# Reading an antibody interface with a DUF433 protein, one mutation at a time

The target is a DUF433 domain-containing protein from the Microgenomates group, and the binder is an antibody Fv. The structures and the effects of the mutations all come from computation, with no experiment behind them.

Target sequence: MTALIQQNPKILGGQPIMKGTRIPVSRVLALIAMNYTAEEIRKELPDIKGFTNQDFVSILSHFGTQIAQ

Starting design: VH: EVQLVESGGGLVQPGGSLRLSCAASGFTVSDSQIHWVRQAPGKGLEWVAYINPKKGFISYADSVKGRFTISADTSKNTAYLQMNSLRAEDTAVYYCARTVFGSGMSIAYWGQGTLVTVSS VL: DIQMTQSPSSLSASVGDRVTITCRASQSIDYAVAWYQQKPGKAPKLLIYSADRLQSGVPSRFSGSRSGTDFTLTISSLQPEDFATYYCQQSNFLRPSLTFGQGTKVEIK

Backbone model:
């Protein structure tokens, strides 16, 4: 589990969220799949303004590794 | 100033067609998320369709899928709703609308609406 | 499919009253819920987005909250211009439909 993601049973029933926010990772992944740039994602989801382009790459790589196993 | 102006509403018989227009100013339609939302007389709001022209995504409510087509013309800064095979239950005021950044699909900018009446 | 069930369908209130309107989602959803005000013959006006965030230009007497599947719009002290119909909306584009609640009419009395 990357340090960029957390789960809390009291937030969205324990769905993976962007660390320090209430934003589900699935929402970020969907925006990436819709060809949003990191800048566009930060504008659409201001609560994740501290997440860098490399952080988004790390999140994608994490889930890609999970699928490939 | 952001404005959306709907036009093309009117009276049509069941099975007929109408094309609604949403002329935009103060923003670029091709860079925006545009919705159509309708309201039958005396009833609540019903989302109809959505387009994101830049990203190429379109979605429809089940009640209109296969009959309505949403589109955008970037050269005219205008969105359209082509309505075919109209039914009495399609009678409503149709609003075009635009989301605000940072709000998901929340709709901050609304046109004045155009009335579509489907009656024999 | 997510249904947004609004209650009450109507209420009567006096100027100065605290008014609470509830919208229940049929399934667990995220914070992407919006609240709108609509007056007769007018387009809806966005009040609250993301469950509890006040839209620019909206008076601070309006507030929103989330508790599980229940979303609440509160008007802390009702004003004459607040007599209108209010709608909630599930506004997360990742869901198959962007569903509105049935509406709550707030009337004078």
């Amino acid at each position: 589990m990357t340090a960029l993601i957390q789960q809390n049973p009291k937030i969205l029933g324990g769905q993976p969220i962007m660390k320090g926010t209430r934003i589900p990772v699935s929402r970020v992944l969907a925006l990436i799949a819709m060809n949003y740039t990191a800048e566009e994602i930060r504008k659409e989801l201001p609560d994740i303004k501290g997440f860098t382009n490399q952080d988004f790459v790390s999140i994608l790589s994490h889930f890609g590794t999970q699928i490939a196993q | 100033e952001v404005q959306l102006v709907e036009s093309g509403g009117g009276l049509v018989q069941p099975g007929g067609s109408l094309r609604l227009s949403c002329a935009a100013s103060g923003f670029t339609v091709s860079d925006s998320q545009i919705h159509w939302v309708r309201q039958a007389p005396g009833k609540g709001l019903e989302w109809v369709a959505y387009i994101n022209p830049k990203k190429g995504f379109i979605s429809y409510a089940d009640s209109v899928k296969g009959r309505f087509t949403i589109s955008a013309d970037t050269s005219k800064n205008t969105a359209y709703l082509q309505m075919n095979s109209l039914r009495a239950e399609d009678t409503a005021v149709y609003y075009c609308a635009r989301t605000v950044f940072g709000s998901g699909m929340s709709i901050a900018y609304w046109g004045q609406g155009t009335l579509v009446t489907v009656s024999s | 499919d997510i249904q947004m069930t609004q209650s009450p369908s109507s209420l009567s209130a006096s100027v100065g009253d605290r008014v609470t309107i509830t919208c229940r989602a049929s399934q667990s959803i995220d914070y992407a819920v919006a609240w709108y005000q609509q007056k007769p013959g007018k387009a809806p006006k966005l009040l609250i987005y993301s469950a509890d965030r006040l839209q620019s230009g909206v008076p601070s007497r309006f507030s929103g909250s989330r508790s599980g599947t229940d979303f609440t719009l509160t008007i802390s002290s009702l004003q004459p211009e607040d007599f209108a119909t209010y709608y909630c909306q599930q506004s997360n584009f990742l869901r198959p439909s962007l569903t509105f609640g049935q509406g709550t009419k707030v009337e004078i009395k």

Heavy-chain residues carry the prefix H:, light-chain residues carry L:, and target residues have no prefix. Numbering runs sequentially along each chain and follows no antibody convention.

The starting design sits across both helices and loops of the target. In CDR-H2, H:Lys54 and H:Lys55 form salt bridges with Glu40, H:Lys55 also meets Asn35 and Tyr36, H:Asn52 hydrogen-bonds to Tyr36, and H:Phe57 rests on Met34. In CDR-H3, H:Phe101 lies against Lys43, and the backbone of H:Gly104 hydrogen-bonds to Glu44.

The light chain pairs L:Asp30 with Arg27, L:Asp52 with Arg22, and L:Arg53 with Asp47. L:Tyr31 covers Leu12 and Arg22, and the backbone of L:Ser50 hydrogen-bonds to Arg22. In CDR-L3, L:Phe93 leans on Leu31 and Met34, and L:Leu94 on Arg27 and Ala30.

Each trial mutates the best design so far, called the baseline, and is compared with it.

## Trial 1: H:Phe57Tyr

What happens when H:Phe57, in CDR-H2, becomes tyrosine?

Prediction: Binding is expected to stay about the same. The ring still rests on Met34, and the tyrosine adds a hydrogen bond to that residue's backbone. The new bond may do little more than repay the cost of taking the hydroxyl away from water. The baseline keeps phenylalanine.

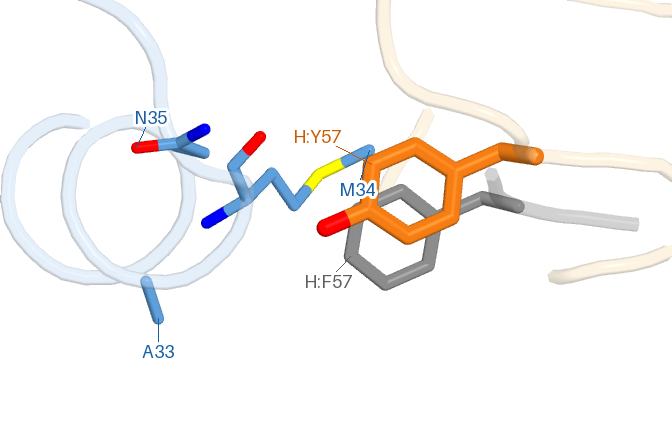
H:Phe57Tyr beside Ala33, Met34 and Asn35, with the old side chain in gray, the new one in orange and the target's residues in blue. Only one of the repeated predictions is pictured each time, with dashes for its possible hydrogen bonds; some don't hold up in repeat predictions, and the text doesn't count them.

## Trial 2: L:Arg53Trp

How does the complex respond to tryptophan in place of L:Arg53, in CDR-L2?

Prediction: The mutation is predicted to destabilize the complex. The arginine forms a salt bridge with Asp47, though it also lies near the like charge of Arg22. Tryptophan removes both the attraction and the repulsion, and the variant cannot be placed reliably on the target. The attraction may be the more important of the two. Arginine stays.

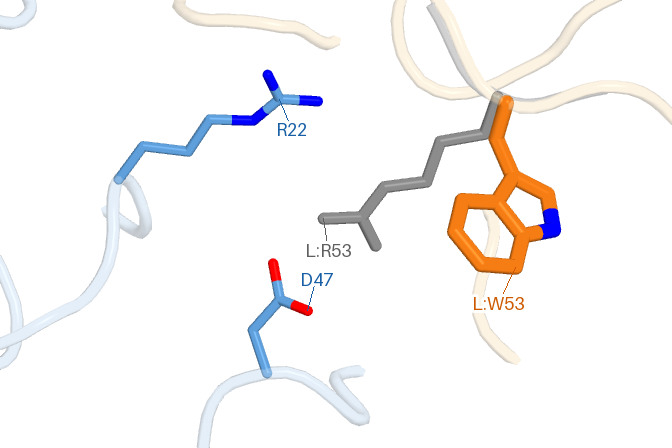
L:Arg53Trp near Arg22 and Asp47, with the variant laid onto the earlier design's pose.

## Trial 3: L:Asp52Gln

What is the effect of exchanging L:Asp52, also in CDR-L2, for glutamine?

Prediction: This variant is predicted to bind more weakly. The aspartate pairs with Arg22 in a salt bridge, which a neutral amide cannot reproduce. No dependable pose emerges for the variant, so the explanation is an inference: Arg22 seems to need a negative partner. The baseline is unchanged.

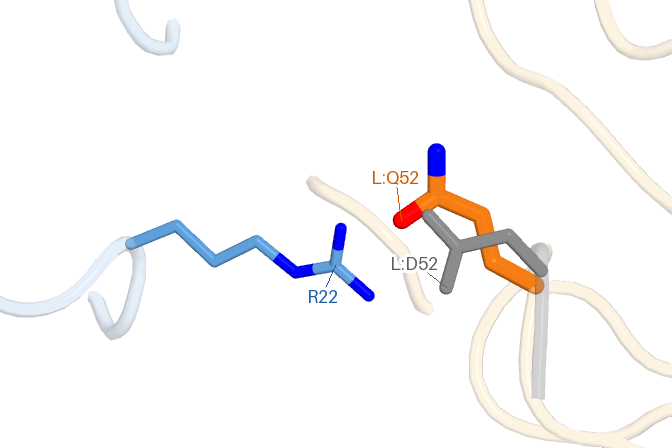
L:Asp52Gln and Arg22, with the variant superimposed on the earlier design's pose.

## Trial 4: L:Asp30Arg

What follows when L:Asp30, in CDR-L1, is replaced by arginine?

Prediction: The replacement is predicted to diminish binding. The aspartate forms a salt bridge with Arg27, so reversing its charge removes that pairing and could introduce repulsion. How the variant would sit is uncertain, and the mutation is dropped.

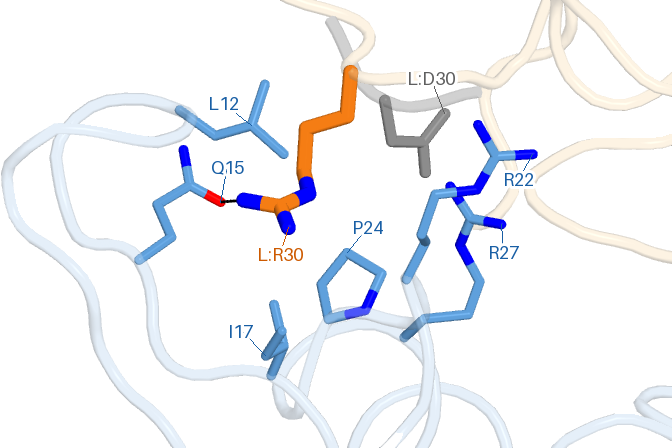
L:Asp30Arg among Leu12, Gln15, Ile17, Arg22, Pro24 and Arg27.

## Trial 5: L:Asp30Ser

How does serine fare at the same position?

Prediction: Serine is also predicted to weaken binding, again without a trustworthy pose. It is small and uncharged, so bulk and repulsion cannot explain both results. What serine and arginine share is the loss of the carboxylate facing Arg27, which makes that salt bridge the likely common cause. Aspartate remains.

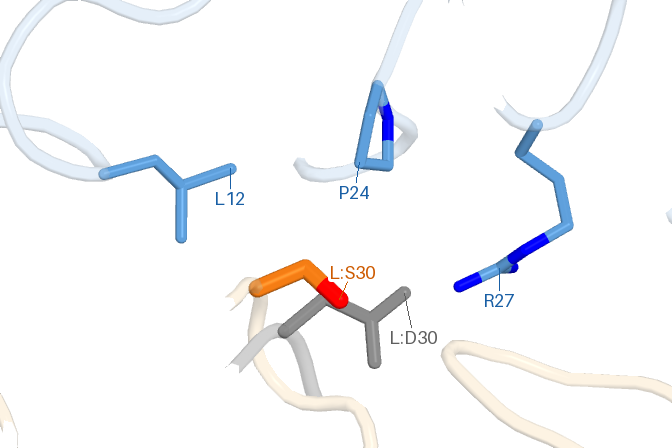
L:Asp30Ser with Leu12, Pro24 and Arg27.

## Trial 6: L:Arg53Phe

What does phenylalanine do in place of L:Arg53?

Prediction: The complex is predicted to be less stable. Phenylalanine is smaller than tryptophan, but it too lacks a charge with which to hold Asp47, and the variant's position on the target is unresolved. A ring might in principle stack against Arg22, yet nothing here suggests such compensation. The baseline stands.

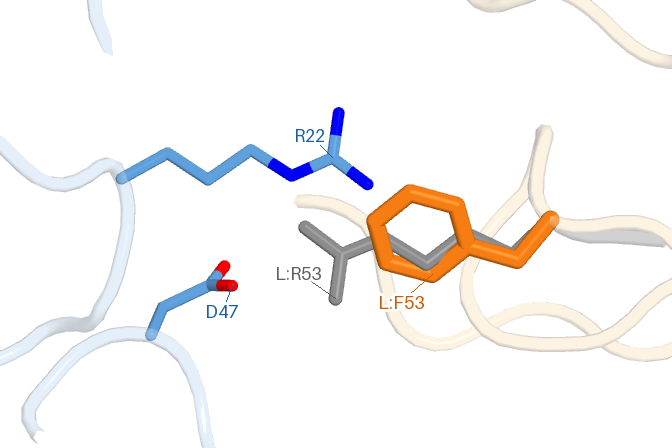
L:Arg53Phe near Arg22 and Asp47, shown by overlaying the variant on the earlier design's pose.

## Trial 7: L:Tyr31Gln

How does binding change when L:Tyr31, in CDR-L1, becomes glutamine?

Prediction: The variant is predicted to bind more weakly. Tyrosine lays a broad ring against Leu12 and Arg22. Glutamine presumably gives up some of that contact without offering a strong interaction in return, although its pose is too uncertain to confirm this. The mutation is not kept.

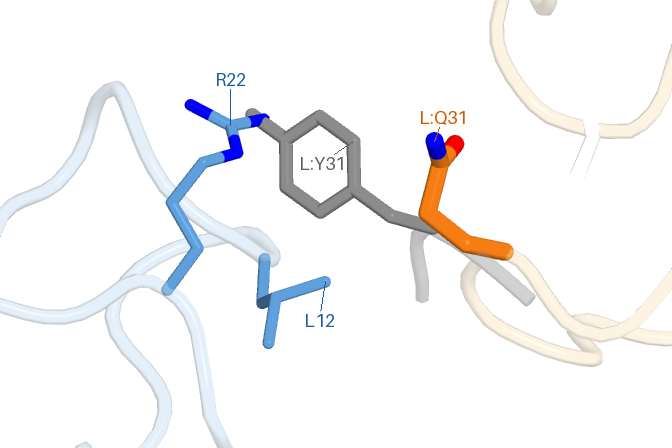
L:Tyr31Gln next to Leu12 and Arg22.

## Trial 8: L:Arg53Leu

What is the result of putting leucine at L:Arg53?

Prediction: Leucine is predicted to destabilize the complex, and no reliable arrangement is found for it. Large aromatic, smaller aromatic and aliphatic side chains all fare worse than arginine here. Each forfeits the salt bridge to Asp47, which suggests that this position needs charge more than hydrophobic surface. Arginine is retained.

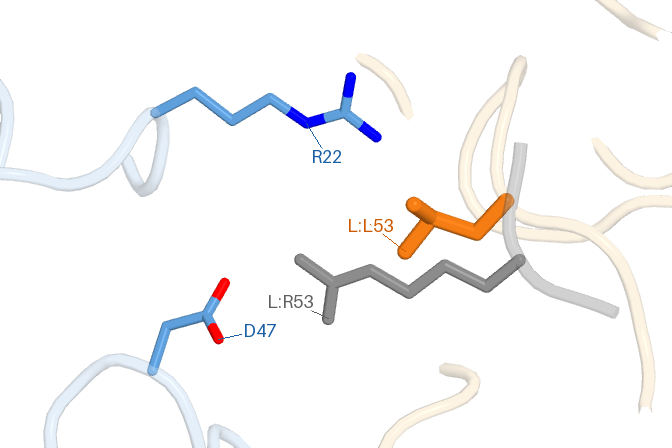
L:Arg53Leu with Arg22 and Asp47.

## Trial 9: H:Ala108Pro

What happens when H:Ala108, in CDR-H3, is changed to proline?

Prediction: The change is predicted to boost binding. Neither alanine nor proline touches the target consistently, so direct contact does not explain the gain. Elsewhere, L:Asp30 comes to rest on Pro24, and L:Phe93 moves from Leu31 and Met34 to Arg27. Proline restricts the backbone and may shape CDR-H3 in a way that reseats the whole Fv. H:Ala108Pro joins the baseline.

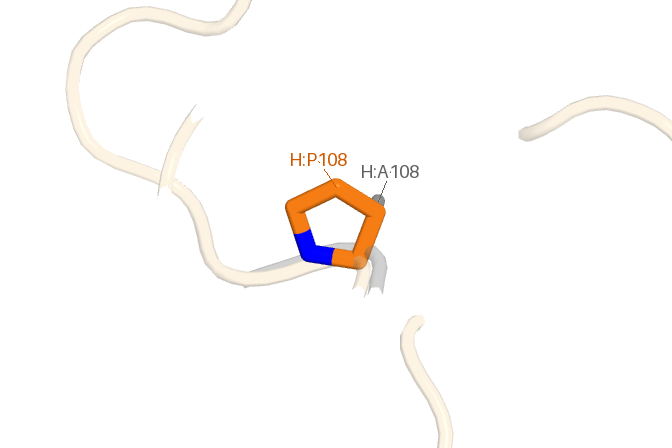
H:Ala108Pro, with no target residue close enough to be drawn.

## Trial 10: H:Phe101Tyr

What comes of replacing H:Phe101, in CDR-H3, with tyrosine?

Prediction: This variant is predicted to bind much more tightly. In the current baseline the phenylalanine lies against Tyr36, whereas the tyrosine settles against Lys43 and Glu44. Framework residue L:Arg66 gains contact with Leu12 and L:Phe93 returns to Leu31, while H:Asn52 loses its hydrogen bond to Tyr36.

Lysine and glutamate have hydrocarbon stems that a side chain can nestle against, and a better fit along this helix may underlie the gain. No hydrogen bond from the new hydroxyl appears. The mutation is carried forward.

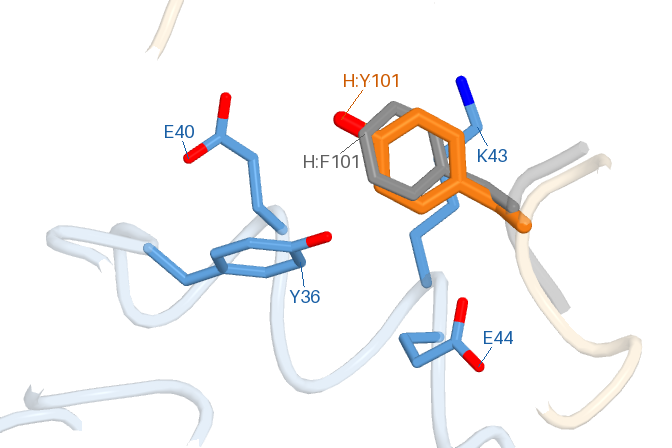
H:Phe101Tyr with Tyr36, Glu40, Lys43 and Glu44.

## Trial 11: H:Phe57Ser

How does the design respond to serine at H:Phe57?

Prediction: The mutation is predicted to leave binding roughly unchanged. Serine loses the contact with Met34 and makes no lasting one of its own, while H:Tyr101 picks up a hydrogen bond to Glu40. Since neither tyrosine nor serine makes much difference, position 57 appears to contribute little, or its loss is easily offset. Phenylalanine stays in the baseline.

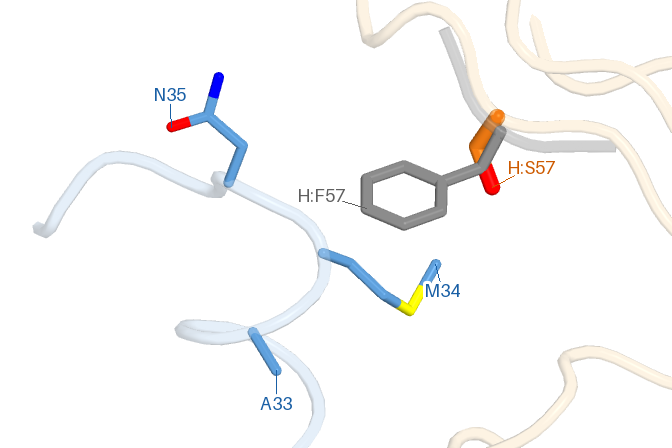
H:Phe57Ser beside Ala33, Met34 and Asn35.

## Trial 12: H:Tyr101Leu

What does leucine do in place of H:Tyr101?

Prediction: The complex is predicted to be about as stable as before. Leucine keeps the contacts with Lys43 and Glu44 and also reaches Tyr36 and Glu40. H:Gly102 gains a backbone-to-backbone hydrogen bond with Lys43, and L:Arg66 leaves Leu12. Neither a ring nor a hydroxyl seems essential, provided the side chain fits against this helix, though the contacts do not fully explain why phenylalanine does so much less well. The baseline keeps tyrosine.

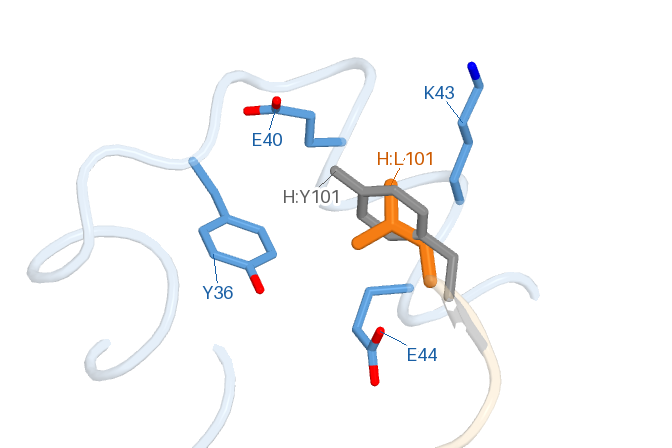
H:Tyr101Leu with Tyr36, Glu40, Lys43 and Glu44.

## Trial 13: H:Gly104Thr

What is the effect of changing H:Gly104, in CDR-H3, to threonine?

Prediction: No clear change in binding is predicted. The hydrogen bond to Glu44 comes from the backbone, and threonine preserves it. The added side chain apparently finds room but no useful partner. Glycine remains.

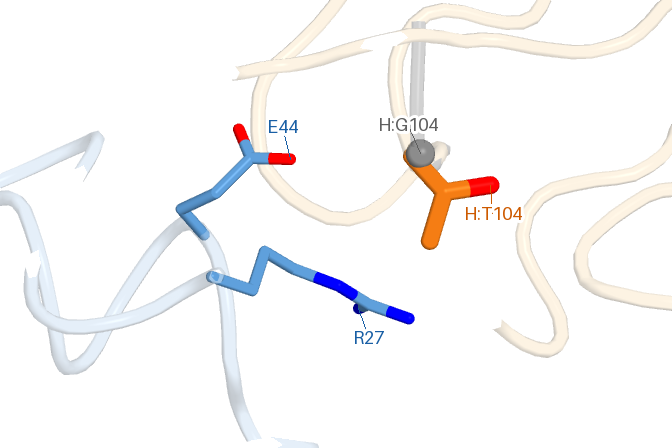
H:Gly104Thr near Arg27 and Glu44.

## Trial 14: L:Tyr31Glu

How does glutamate fare in place of L:Tyr31?

Prediction: Glutamate is predicted to stabilize the complex. It keeps the contact with Leu12 and replaces the ring's packing on Arg22 with a salt bridge. Glutamine has nearly the same shape but is predicted to diminish binding, so charge probably makes the difference, although that trial uses an earlier baseline.

The surroundings rearrange too. Arg22 loses its salt bridge with L:Asp52 and its hydrogen bond with the L:Ser50 backbone, and its positive neighbor is now L:Arg66 instead of L:Arg53. New hydrogen bonds link the backbone of L:Ser28 to Gln15 and the backbone of H:Gly102 to that of Lys43. L:Tyr31Glu enters the baseline.

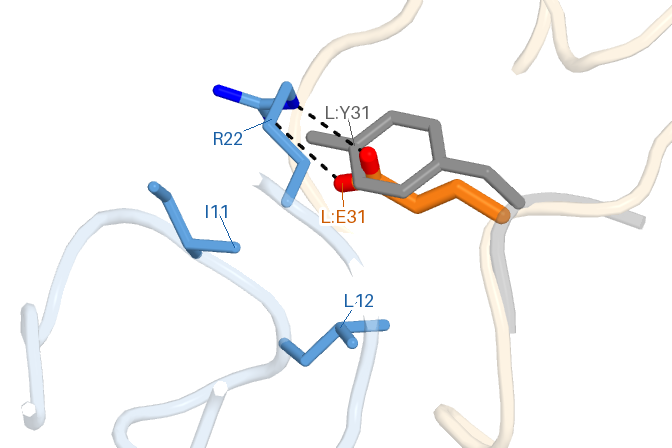
L:Tyr31Glu with Ile11, Leu12 and Arg22.

## Trial 15: H:Gln33Met

What happens when H:Gln33, in CDR-H1, becomes methionine?

Prediction: The mutation is predicted to diminish binding sharply. In this baseline the glutamine hydrogen-bonds to Tyr36, which no longer has its bond to H:Asn52. Methionine is similar in length but is a poor hydrogen-bonding partner, and the variant has no convincing pose. Losing this polar link is a plausible cause. Glutamine stays.

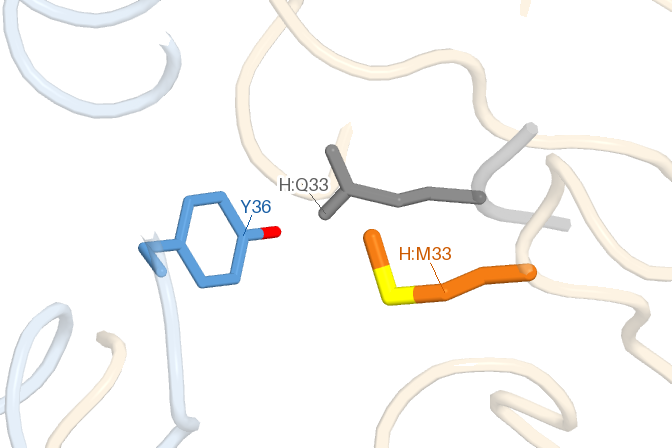
H:Gln33Met and Tyr36.

## Trial 16: H:Ser103Val

What follows from replacing H:Ser103, in CDR-H3, with valine?

Prediction: Valine is predicted to destabilize the complex strongly, leaving its placement in doubt. The serine only grazes Glu44, so its direct contact does not account for so large an effect. It does lie between H:Gly102 and H:Gly104, whose backbones both bond to the target, and a branched side chain could disturb that turn. The mutation is discarded.

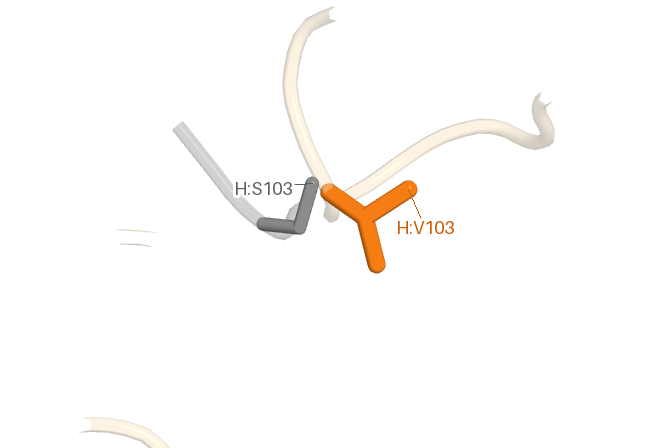
H:Ser103Val, with no target residue near enough to be shown.

## Trial 17: L:Ile29Val

How does the design respond when L:Ile29, in CDR-L1, is shortened to valine?

Prediction: The variant is predicted to bind far more weakly. Isoleucine brushes Leu12, Gln15, Pro24 and Ser26. Valine keeps only the faint contacts with Leu12 and Gln15, while L:Ser28 gains a hydrogen bond to the Leu12 backbone. These small shifts hardly explain the size of the loss. Isoleucine may support the loop that presents L:Asp30 and L:Glu31, and it is retained.

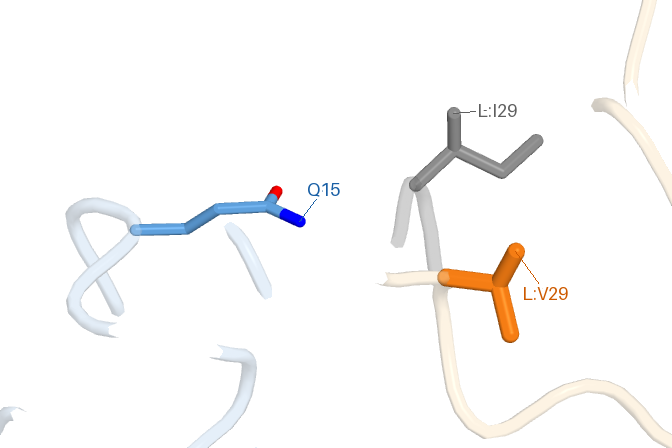
L:Ile29Val near Gln15.

## The resulting design

The best design carries H:Ala108Pro, H:Phe101Tyr and L:Tyr31Glu. It is predicted to bind much more tightly than the starting design, and its interface is modelled with confidence.

Final design: VH: EVQLVESGGGLVQPGGSLRLSCAASGFTVSDSQIHWVRQAPGKGLEWVAYINPKKGFISYADSVKGRFTISADTSKNTAYLQMNSLRAEDTAVYYCARTVYGSGMSIPYWGQGTLVTVSS VL: DIQMTQSPSSLSASVGDRVTITCRASQSIDEAVAWYQQKPGKAPKLLIYSADRLQSGVPSRFSGSRSGTDFTLTISSLQPEDFATYYCQQSNFLRPSLTFGQGTKVEIK

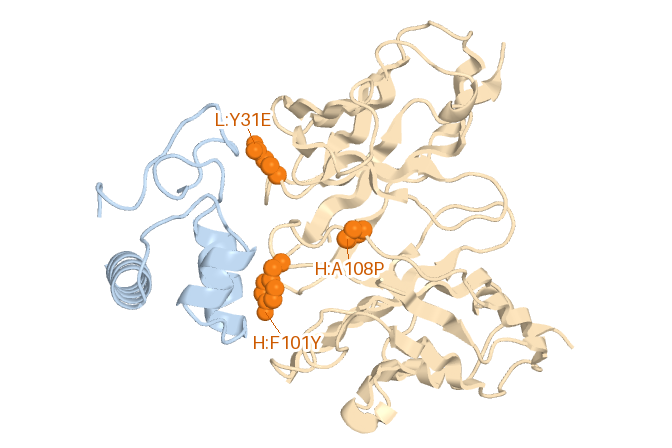
The whole final complex, with the target in pale blue, the binder in pale orange and the side chains that differ from the start as orange spheres.

## What this target wants from a binder

On the light chain, the predictions favor complementary charges: aspartate at L:30 for Arg27, glutamate at L:31 for Arg22, and arginine at L:53 for Asp47. L:Asp52 matters in the starting design, though L:Glu31 later takes over its salt bridge. The replacements to avoid are those that remove these charges.

On the heavy chain, they favor tyrosine or leucine at H:101 against Tyr36, Glu40, Lys43 and Glu44, along with a hydrogen-bonding glutamine at H:33 for Tyr36. H:57 and H:104 tolerate the substitutions tried. The final model also pairs H:Lys54 and H:Lys55 with Glu40 and sets CDR-L3 against Arg27, Ala30, Leu31 and Met34, but no trial mutates those binder residues.

The predictions also favor residues that probably shape the loops: proline at H:108, serine at H:103 and isoleucine at L:29. Valine is best avoided at the latter two, where a residue that scarcely meets the target still has a large effect on predicted binding.